The target is an AAA family ATPase from Clostridium.

Target sequence: MKIISVINYKGGVGKSTLVSNLGALLSEKYNKNVLLVDLDPQASLTFLLMSVDDWRKYYKNERTIRTWFNNSINSKKECDINEFITYDLKVNRILEERGKGSIALIPSHTDLYSIQIDLARNITGNKPRNTARSFMKCISKLNNGFKGIKDNKFDYILLDCQPSFDIITQSAVYSSDAFIIPTKLDYLSTIGVPTLQEHVNTLFNKIEYCIQEYEFKSYKTGRAKLLGVVGTMVKFRRNREVILNRQYRDQLQKQGIRVLNNSIKVCEREIDNDIQIPYVMKSGNLKNDELYKEFEGVLEEILYEL

Starting minibinder sequence: MELSPQQQFIEFLANKMGGEKTEEEVIEFLKEHGESGQILLDLQEEIKGMNREEVFQVVSKKQEIVEKALEEVFS

The predicted pose of the binder on its target:
């Protein structure tokens, strides 16, 4: 089972669309069992896969990642994360009909912001060791939750993170084997990518210090690997756009940040709000479709680097 | 020679203009583009002397406005 975080500092880069389509390719093309976890209060991934009405009726109050976190924070017992996994998705029914893998989801909640505040407040202590223990307890919650999932239940877990480096995103990255950074390849979107990598490195330096200094033997060791930056919304209509794209790739690579060769060029195709099916699963002659090939190429690079 | 973040922004604008423009030529071009040009002029002035992280914070806070200004100037 591999856990991959999808993180950036900017919303609106097609992150949730990327996550849903990578999950769909893994399940349909490679016959994998995939868990998608929506950790963004905007719930964009959740609403790509289910209607708002179904979410409000069946999930909002008791069956989201917010409820799992809240129970974990305010209960003295570990809450079983398996109780928050749903297979009741249109995309999963289609996969079953096609005899393919599966997609499951842990939905998000718009009030996930309150969880970030509560987790941060729990990092307290009268001595450095006690502060370090409370920090490690807070950032380990997702990892400990995922330990409750049988090793062979899912081949991949994809974590769709909020566009910030808050305590929930830090917990997601700590729980992960790897992470990817979707971004537009322009000045405004790429200026923050080295800063994000630096913040990830600082996080792991702090974790390693806590474990080593205080001999915390029960915590996961090792760092999430940056698999690379994934270019999104990349336009190749003119030679100048190709040159600018190459310049930003070169700048990032000069700083030791891999940029994947494949990118998502999409276009502002509207997602049909009445159809909760990732683009790559739509019927027709998709294997000749340029966008399908872009998602496929991105996934193949991710799997190669993994 | 490594460019400052402000110099990188100027180079970005020069490339949008077709490439091989001096900073002075970029500034004069922006002056001719009304309110949207002024937004970009104000941004390049604000970020002078800032490091990459400081520029990231400024750009993130203003990104929608700056993106709209870019579209209007270079449409």
């Amino acid at each position: 089972m591999k856990i991959i975080s999808v993180i950036n500092y900017k919303g609106g880069v097609g992150k949730s669309t990327l996550v849903s389509n990578l999950g769909a390719l893994l399940s349909e093309k490679y016959n994998k069992n995939v868990l998608l976890v929506d950790l963004d209060p905007q719930a964009s991934l959740t609403f790509l896969l289910m209607s708002v009405d179904d979410w409000r009726k069946y999930y909002k109050n008791e069956r989201t990642i917010r409820t799992w976190f809240n129970n974990s924070i305010n209960s003295k017992k570990e809450c079983d994360i398996n109780e928050f996994i749903t297979y009741d998705l249109k995309v999963n029914r289609i996969l079953e009909e096609r005899g393919k893998g599966s997609i499951a989801l842990i939905p998000s909640h718009t009030d996930l912001y309150s969880i970030q505040i509560d987790l941060a407040r729990n990092i307290t202590g009268n001595k450095p060791r006690n502060t370090a223990r409370s920090f490690m307890k807070c950032i380990s919650k997702l990892n400990n939750g995922f330990k409750g999932i049988k090793d062979n239940k899912f081949d991949y877990i994809l974590l769709d993170c909020q566009p910030s480096f808050d305590i929930i995103t830090q917990s997601a990255v700590y729980s992960s084997d790897a992470f990817i950074i979707p971004t537009k390849l322009d000045y405004l979107s790429t200026i923050g990518v080295p800063t994000l990598q630096e913040h990830v490195n600082t996080l792991f330096n702090k974790i390693e210090y806590c474990i080593q200094e205080y001999e915390f033997k029960s915590y996961k060791t090792g760092r999430a690997k940056l698999l690379g930056v994934v270019g999104t919304m990349v336009k190749f209509r003119r030679n100048r756009e190709v040159i600018l794209n190459r310049q930003y790739r070169d700048q990032l690579q000069k700083q030791g940040i891999r940029v994947l060769n494949n990118s998502i060029k999409v276009c502002e195709r509207e997602i049909d709000n009445d159809i909760q099916i990732p683009y790559v699963m739509k019927s027709g002659n998709l294997k000749n479709d340029e966008l399908y090939k872009e998602f496929e190429g991105v996934l193949e690079e991710i799997l190669y680097e993994l | 020679m490594e460019l400052s973040p402000q110099q990188q922004f100027i180079e970005f604008l020069a490339n949008k203009m077709g490439g091989e423009k001096t900073e002075e030529e970029v500034i004069e071009f922006l002056k001719e583009h009304g309110e949207s040009g002024q937004i970009l002029l104000d941004l390049q002035e604000e970020i002078k002397g800032m490091n990459r992280e400081e520029v990231f914070q400024v750009v993130s806070k203003k990104q929608e406005i700056v993106e709209k200004a870019l579209e209007e100037v270079f449409s």

Every structure and binding outcome here comes from computation, not measurement.

The first step is I65E, in helix 4 of the binder. The starting design has no reliable placement on the target, so Ile65 has no assignable partner. When I65E is introduced, predicted binding holds steady. The placement remains uncertain, and the starting sequence stays as the working design.

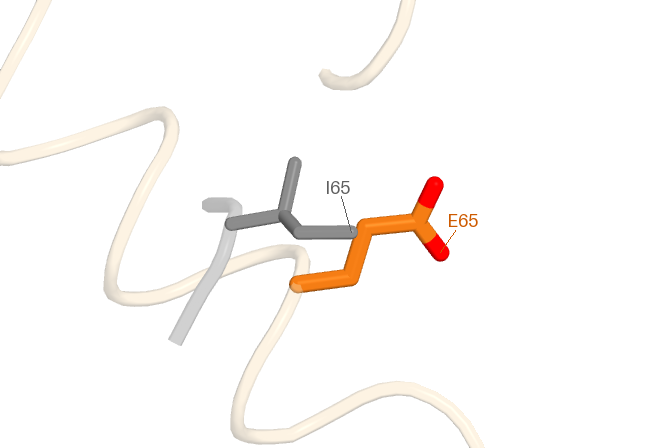
The I65E site, with no target residue near enough to draw; close-ups show the old side chain in gray, the new in orange and target residues in blue. In every panel, a dashed line is a polar contact in that particular model; the text counts only contacts that most of the models share.

F56E puts a carboxylate in place of a helix 4 aromatic ring whose partners are likewise undefined. Against the working design, the variant is predicted to bind more weakly. No trustworthy contacts explain this, though the loss of nonpolar surface is a plausible cause. Phe56 stays.

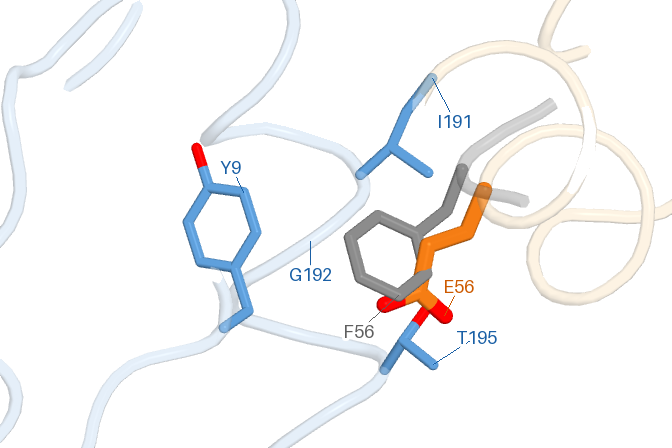
F56E beside target residues Tyr9, Ile191, Gly192 and Thr195.

N15Q lengthens an amide side chain in helix 1, again with no established partner. Under this swap, computed affinity is about the same. The binder still lacks a settled position, and the conservative change is not kept.

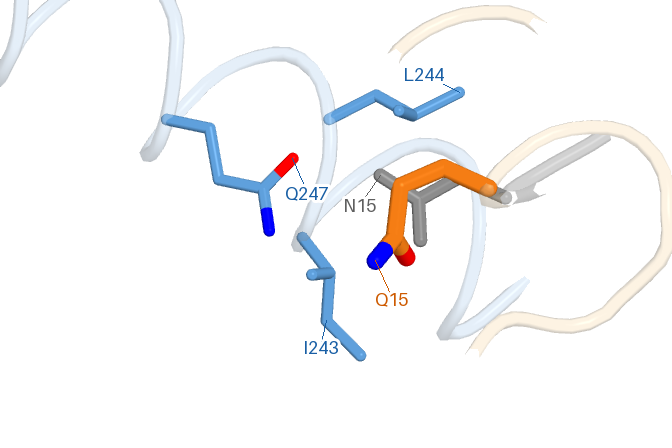
N15Q beside target residues Ile243, Leu244 and Gln247.

F12Y adds a hydroxyl to a helix 1 ring whose contacts are unresolved. What it does to predicted binding is essentially nothing. The tyrosine cannot be placed with any more certainty, and Phe12 stays.

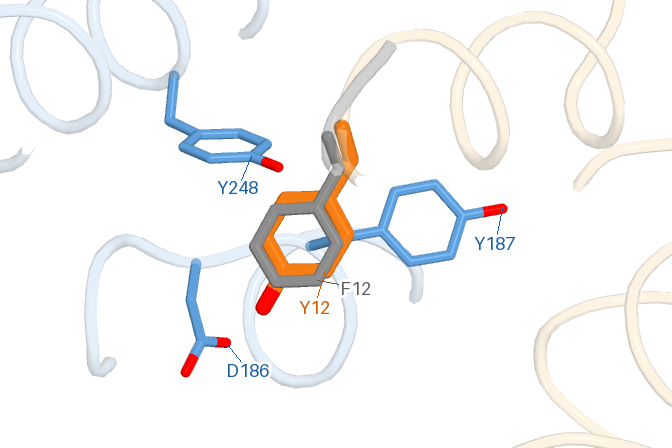
F12Y with the target's Asp186, Tyr187 and Tyr248.

R52I trades a long, positive side chain in helix 4, so far without a defined partner, for a branched hydrocarbon. When it enters the working design, modelled binding declines. The geometry is too uncertain to say why, and the swap is dropped.

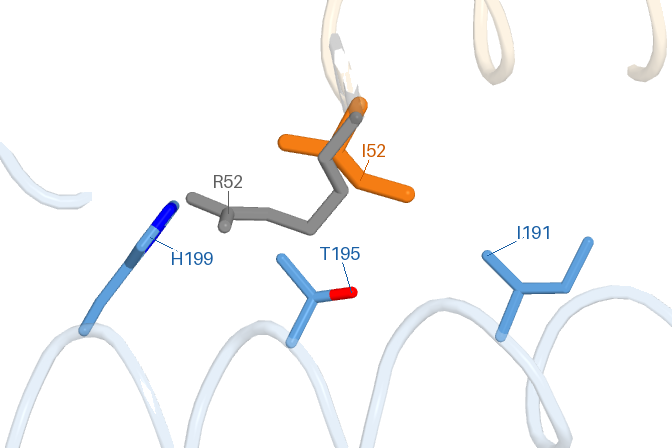
R52I with target residues Ile191, Thr195 and His199, the old binder laid onto the new pose.

F12M+F56Q removes aromatic rings from helices 1 and 4, neither with firm contacts yet. This variant is expected to bind more weakly than the working design and is set aside. It has no dependable placement, and the loss cannot be divided between the swaps.

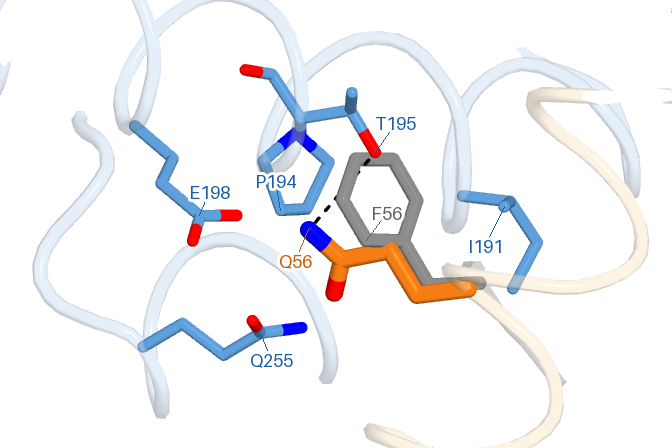
F56Q with target residues Ile191, Pro194, Thr195, Glu198 and Gln255, the old binder laid onto the new pose.

S60K replaces a small helix 4 serine, of unknown contacts, with a long, positive lysine. Under S60K, predicted affinity goes up, and the variant becomes the working design. The binder now takes a defined position, yet Lys60 only grazes the target's Tyr9, too little contact to explain the gain.

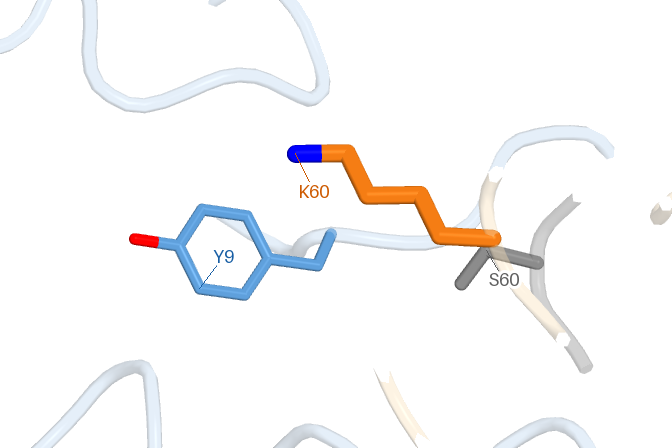
S60K near the target's Tyr9.

E53Q neutralizes a helix 4 glutamate that rests against the target's Thr195 and hydrogen-bonds to it. Its effect is to reduce predicted binding. The placement becomes uncertain again, which suggests that the carboxylate helps position the helix in a way the similarly sized amide cannot. Glu53 stays.

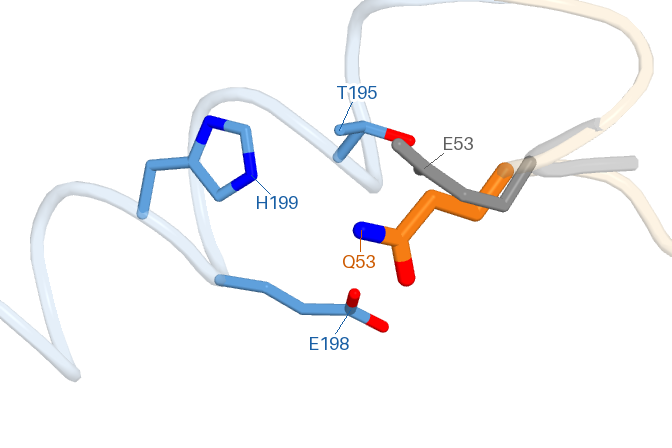
E53Q with target residues Thr195, Glu198 and His199.

K16L puts leucine in place of a helix 1 lysine that makes no lasting contact with the target. When it is introduced, predicted binding improves greatly, and the swap is carried forward. The binder shifts, and Leu16 lies against the target's Leu244 and Gln247. Binder Phe12 gains packing with target Gln247 and Tyr248, and binder Arg52 hydrogen-bonds to the backbone of target Pro194. In exchange, the binder's Pro5 and Gln8 give up their hold on target Tyr187, and its Asn15 leaves Leu244. A nonpolar side chain probably suits the surface around Leu244 better than a charge, letting helix 1 settle there.

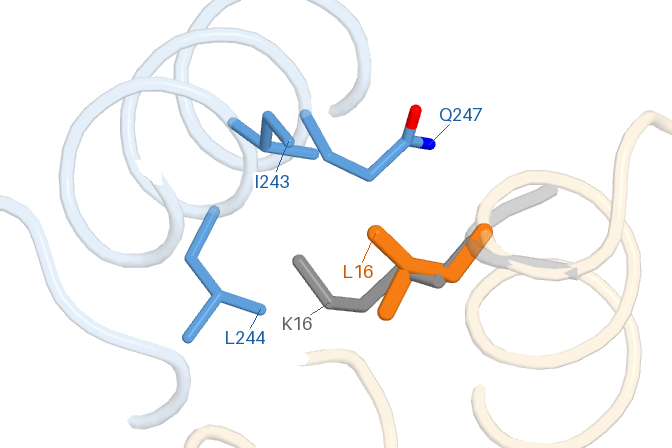
K16L with target residues Ile243, Leu244 and Gln247, the old binder laid onto the new pose.

F9L alters a helix 1 residue that leans on the target's Tyr187. The variant and the working design are predicted to bind about equally, so Phe9 stays. Leucine keeps the Tyr187 contact, although binder Arg52 loses its hydrogen bond to target Pro194. Nonpolar bulk appears to be enough at position 9, even without a ring.

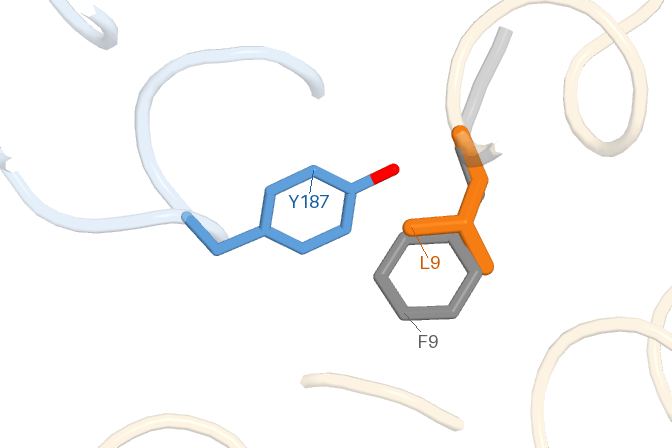
F9L beside the target's Tyr187.

E53Y replaces the helix 4 glutamate, now hydrogen-bonded to the target's His199, with a large aromatic residue. Under this swap, computed affinity goes down. The binder docks differently, with Tyr53 against target Arg240 and Leu244. As with glutamine, removing the carboxylate seems to unsettle the arrangement, and Glu53 is retained.

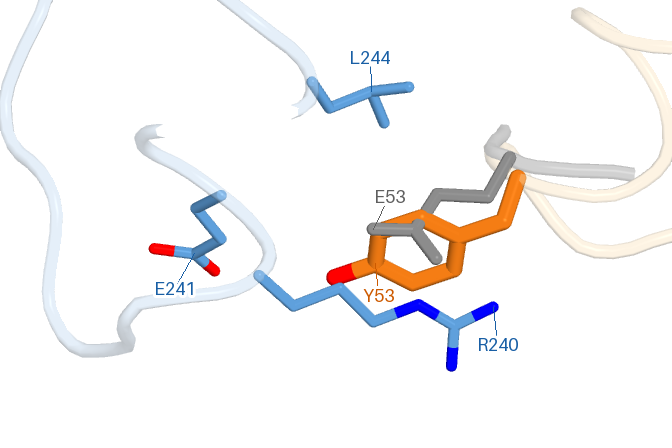
E53Y with target residues Arg240, Glu241 and Leu244, the old binder laid onto the new pose.

The next step is Q8L+F56V. In helix 1, Gln8 only brushes the target's Tyr187 and Gln251, while Phe56 in helix 4 covers target Tyr9, Leu188, Ile191 and Gly192. What the pair does to predicted binding is reduce it sharply. Leu8 skims Gln251, and Val56 keeps Leu188 and Ile191 but loses Tyr9 and Gly192. Binder Val55 replaces Val59 against Ile191, Glu53 gains packing with target His199, and Arg52 loses its bond to target Pro194. Valine is probably too small for the space the ring fills, though neither swap is tested alone. Both are dropped.

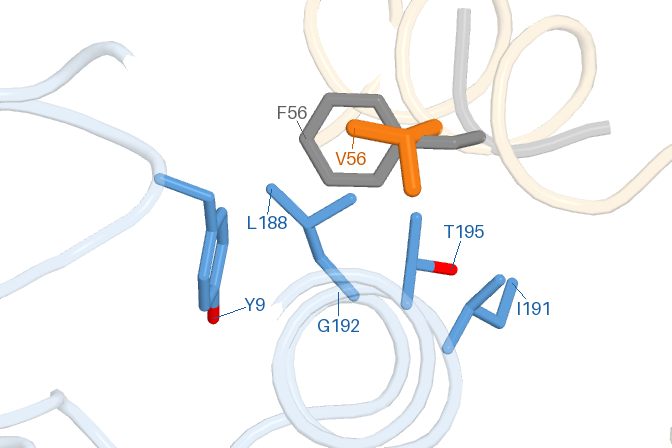
F56V among target residues Tyr9, Leu188, Ile191, Gly192 and Thr195.

F9S+R52M changes both the ring that meets target Tyr187 and the helix 4 arginine. Arg52 runs along the target's Ile191, Pro194 and Thr195, hydrogen-bonds to the Pro194 backbone and forms a salt bridge with Glu198. When the pair is introduced, modelled binding declines. Ser9 hydrogen-bonds to Tyr187, and Met52 retains only Ile191. The binder's Val66 and Leu70 now reach Tyr187, and its Glu67 no longer crowds the like-charged target Asp186. Lost packing and the missing salt bridge may outweigh these gains, but their shares cannot be separated. Neither swap is kept.

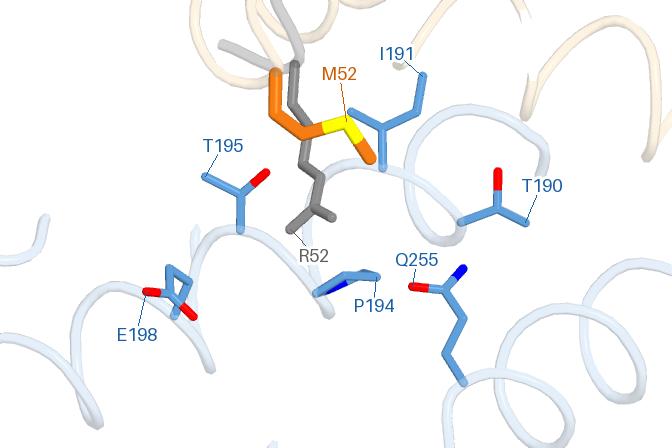
R52M with target residues Thr190, Ile191, Pro194, Thr195, Glu198 and Gln255.

E20N+I65E removes a negative charge from a binder loop and adds one to helix 4, at positions with no persistent target contact. The variant is predicted to bind more tightly than the working design and takes its place. Neither new residue engages the target, and binder Arg52 loses its hydrogen bond to target Pro194, so the contacts do not explain the gain. I65E alone was neutral, but in a different background, which leaves the credit unassigned.

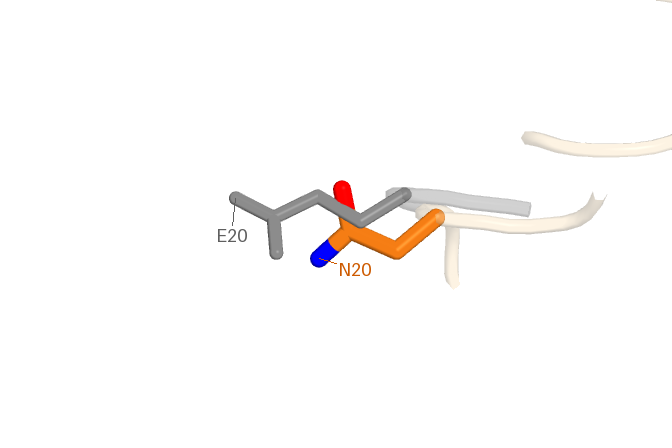
The E20N site, with no target residue close enough to draw.

K60L removes the charge from a helix 4 residue that now rests on the target's Leu188. Under K60L, expected affinity holds steady. Leu60 touches both Leu188 and target Lys10, and binder Val59 gains target Tyr187. The hydrocarbon stem of lysine may already provide the packing that matters, and Lys60 stays.

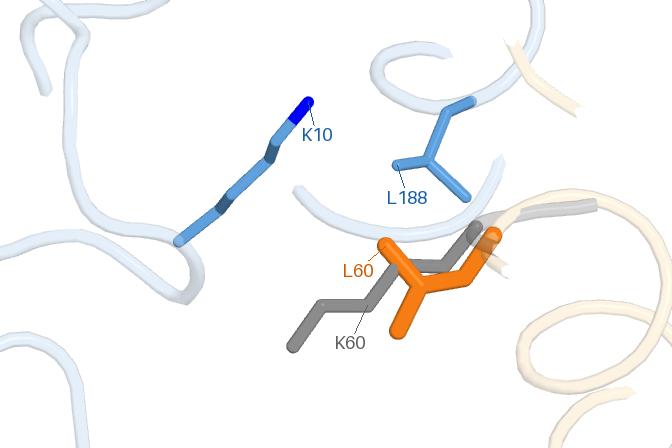
K60L beside target residues Lys10 and Leu188.

F9N places a small amide in helix 1, where Phe9 lies against the target's Tyr187 and hydrogen-bonds to it through the binder backbone. The effect on predicted binding is a large reduction, and the swap is discarded. The binder no longer has a reliable position. Together with the leucine and serine variants, this suggests that Tyr187 needs a nonpolar partner here.

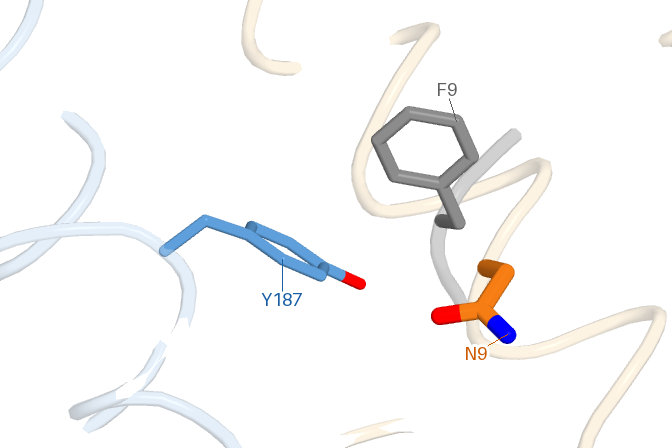
F9N with the target's Tyr187, the variant laid onto the earlier design's pose.

E71D shortens a helix 4 glutamate that touches the target's Leu244 and sits near the like-charged Glu241. When it enters the working design, predicted binding declines steeply, so Glu71 stays. Asp71 lies against target Arg240 and forms a salt bridge with it, and binder Val59 gains target Tyr187. However, the aspartate loses Leu244 while remaining close to Glu241. The extra methylene of glutamate may supply packing that the new ion pair cannot replace, although the contacts hardly account for so large a loss.

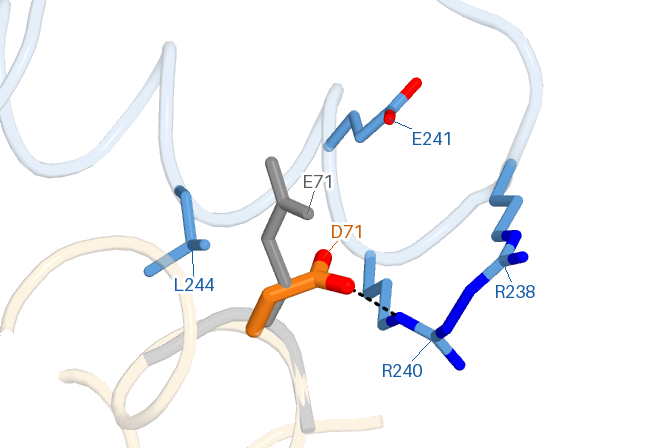
E71D with target residues Arg238, Arg240, Glu241 and Leu244.

The best design carries K16L+E20N+S60K+I65E. It is predicted to bind far better than the starting sequence, with a confidently modelled interface.

Final sequence: MELSPQQQFIEFLANLMGGNKTEEEVIEFLKEHGESGQILLDLQEEIKGMNREEVFQVVKKKQEEVEKALEEVFS

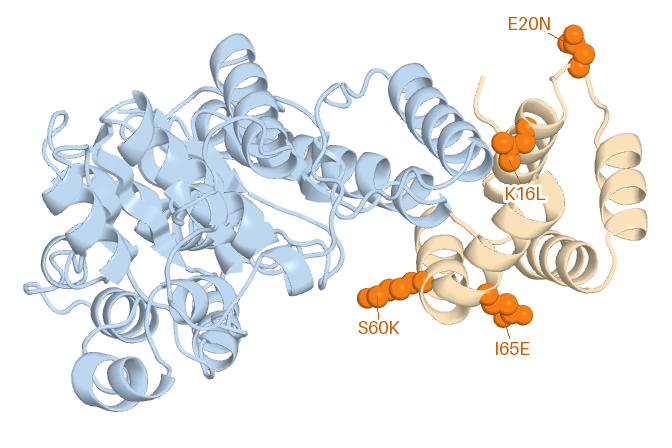
The whole final complex, with the target in pale blue, the binder in pale orange and side chains that differ from the start as orange spheres.

The predictions favor a binder that presents nonpolar side chains from helices 1 and 4. On helix 1, this means phenylalanine or leucine at position 9 against target Tyr187, Phe12 among target Tyr187, Gln247, Tyr248 and Gln251, and Leu16 against target Leu244 and Gln247. On helix 4, it means a large ring at position 56 across target Tyr9, Leu188, Ile191 and Gly192, supported by Val59 and by lysine or leucine at position 60.

Around this core, the predictions favor long polar side chains: Arg52 paired with target Glu198, Glu53 hydrogen-bonded to target His199, and Glu71 reaching target Leu244. The model also has Gln63 hydrogen-bonding to target Lys10 and Asp186, and Glu67 to target Tyr248 and the Tyr187 backbone, though no swap tests them. The changes to avoid are small polar residues at position 9, smaller or polar replacements at 56, removal of the charge at 52 or 53, and shortening of the acid at 71, even when that creates a new salt bridge.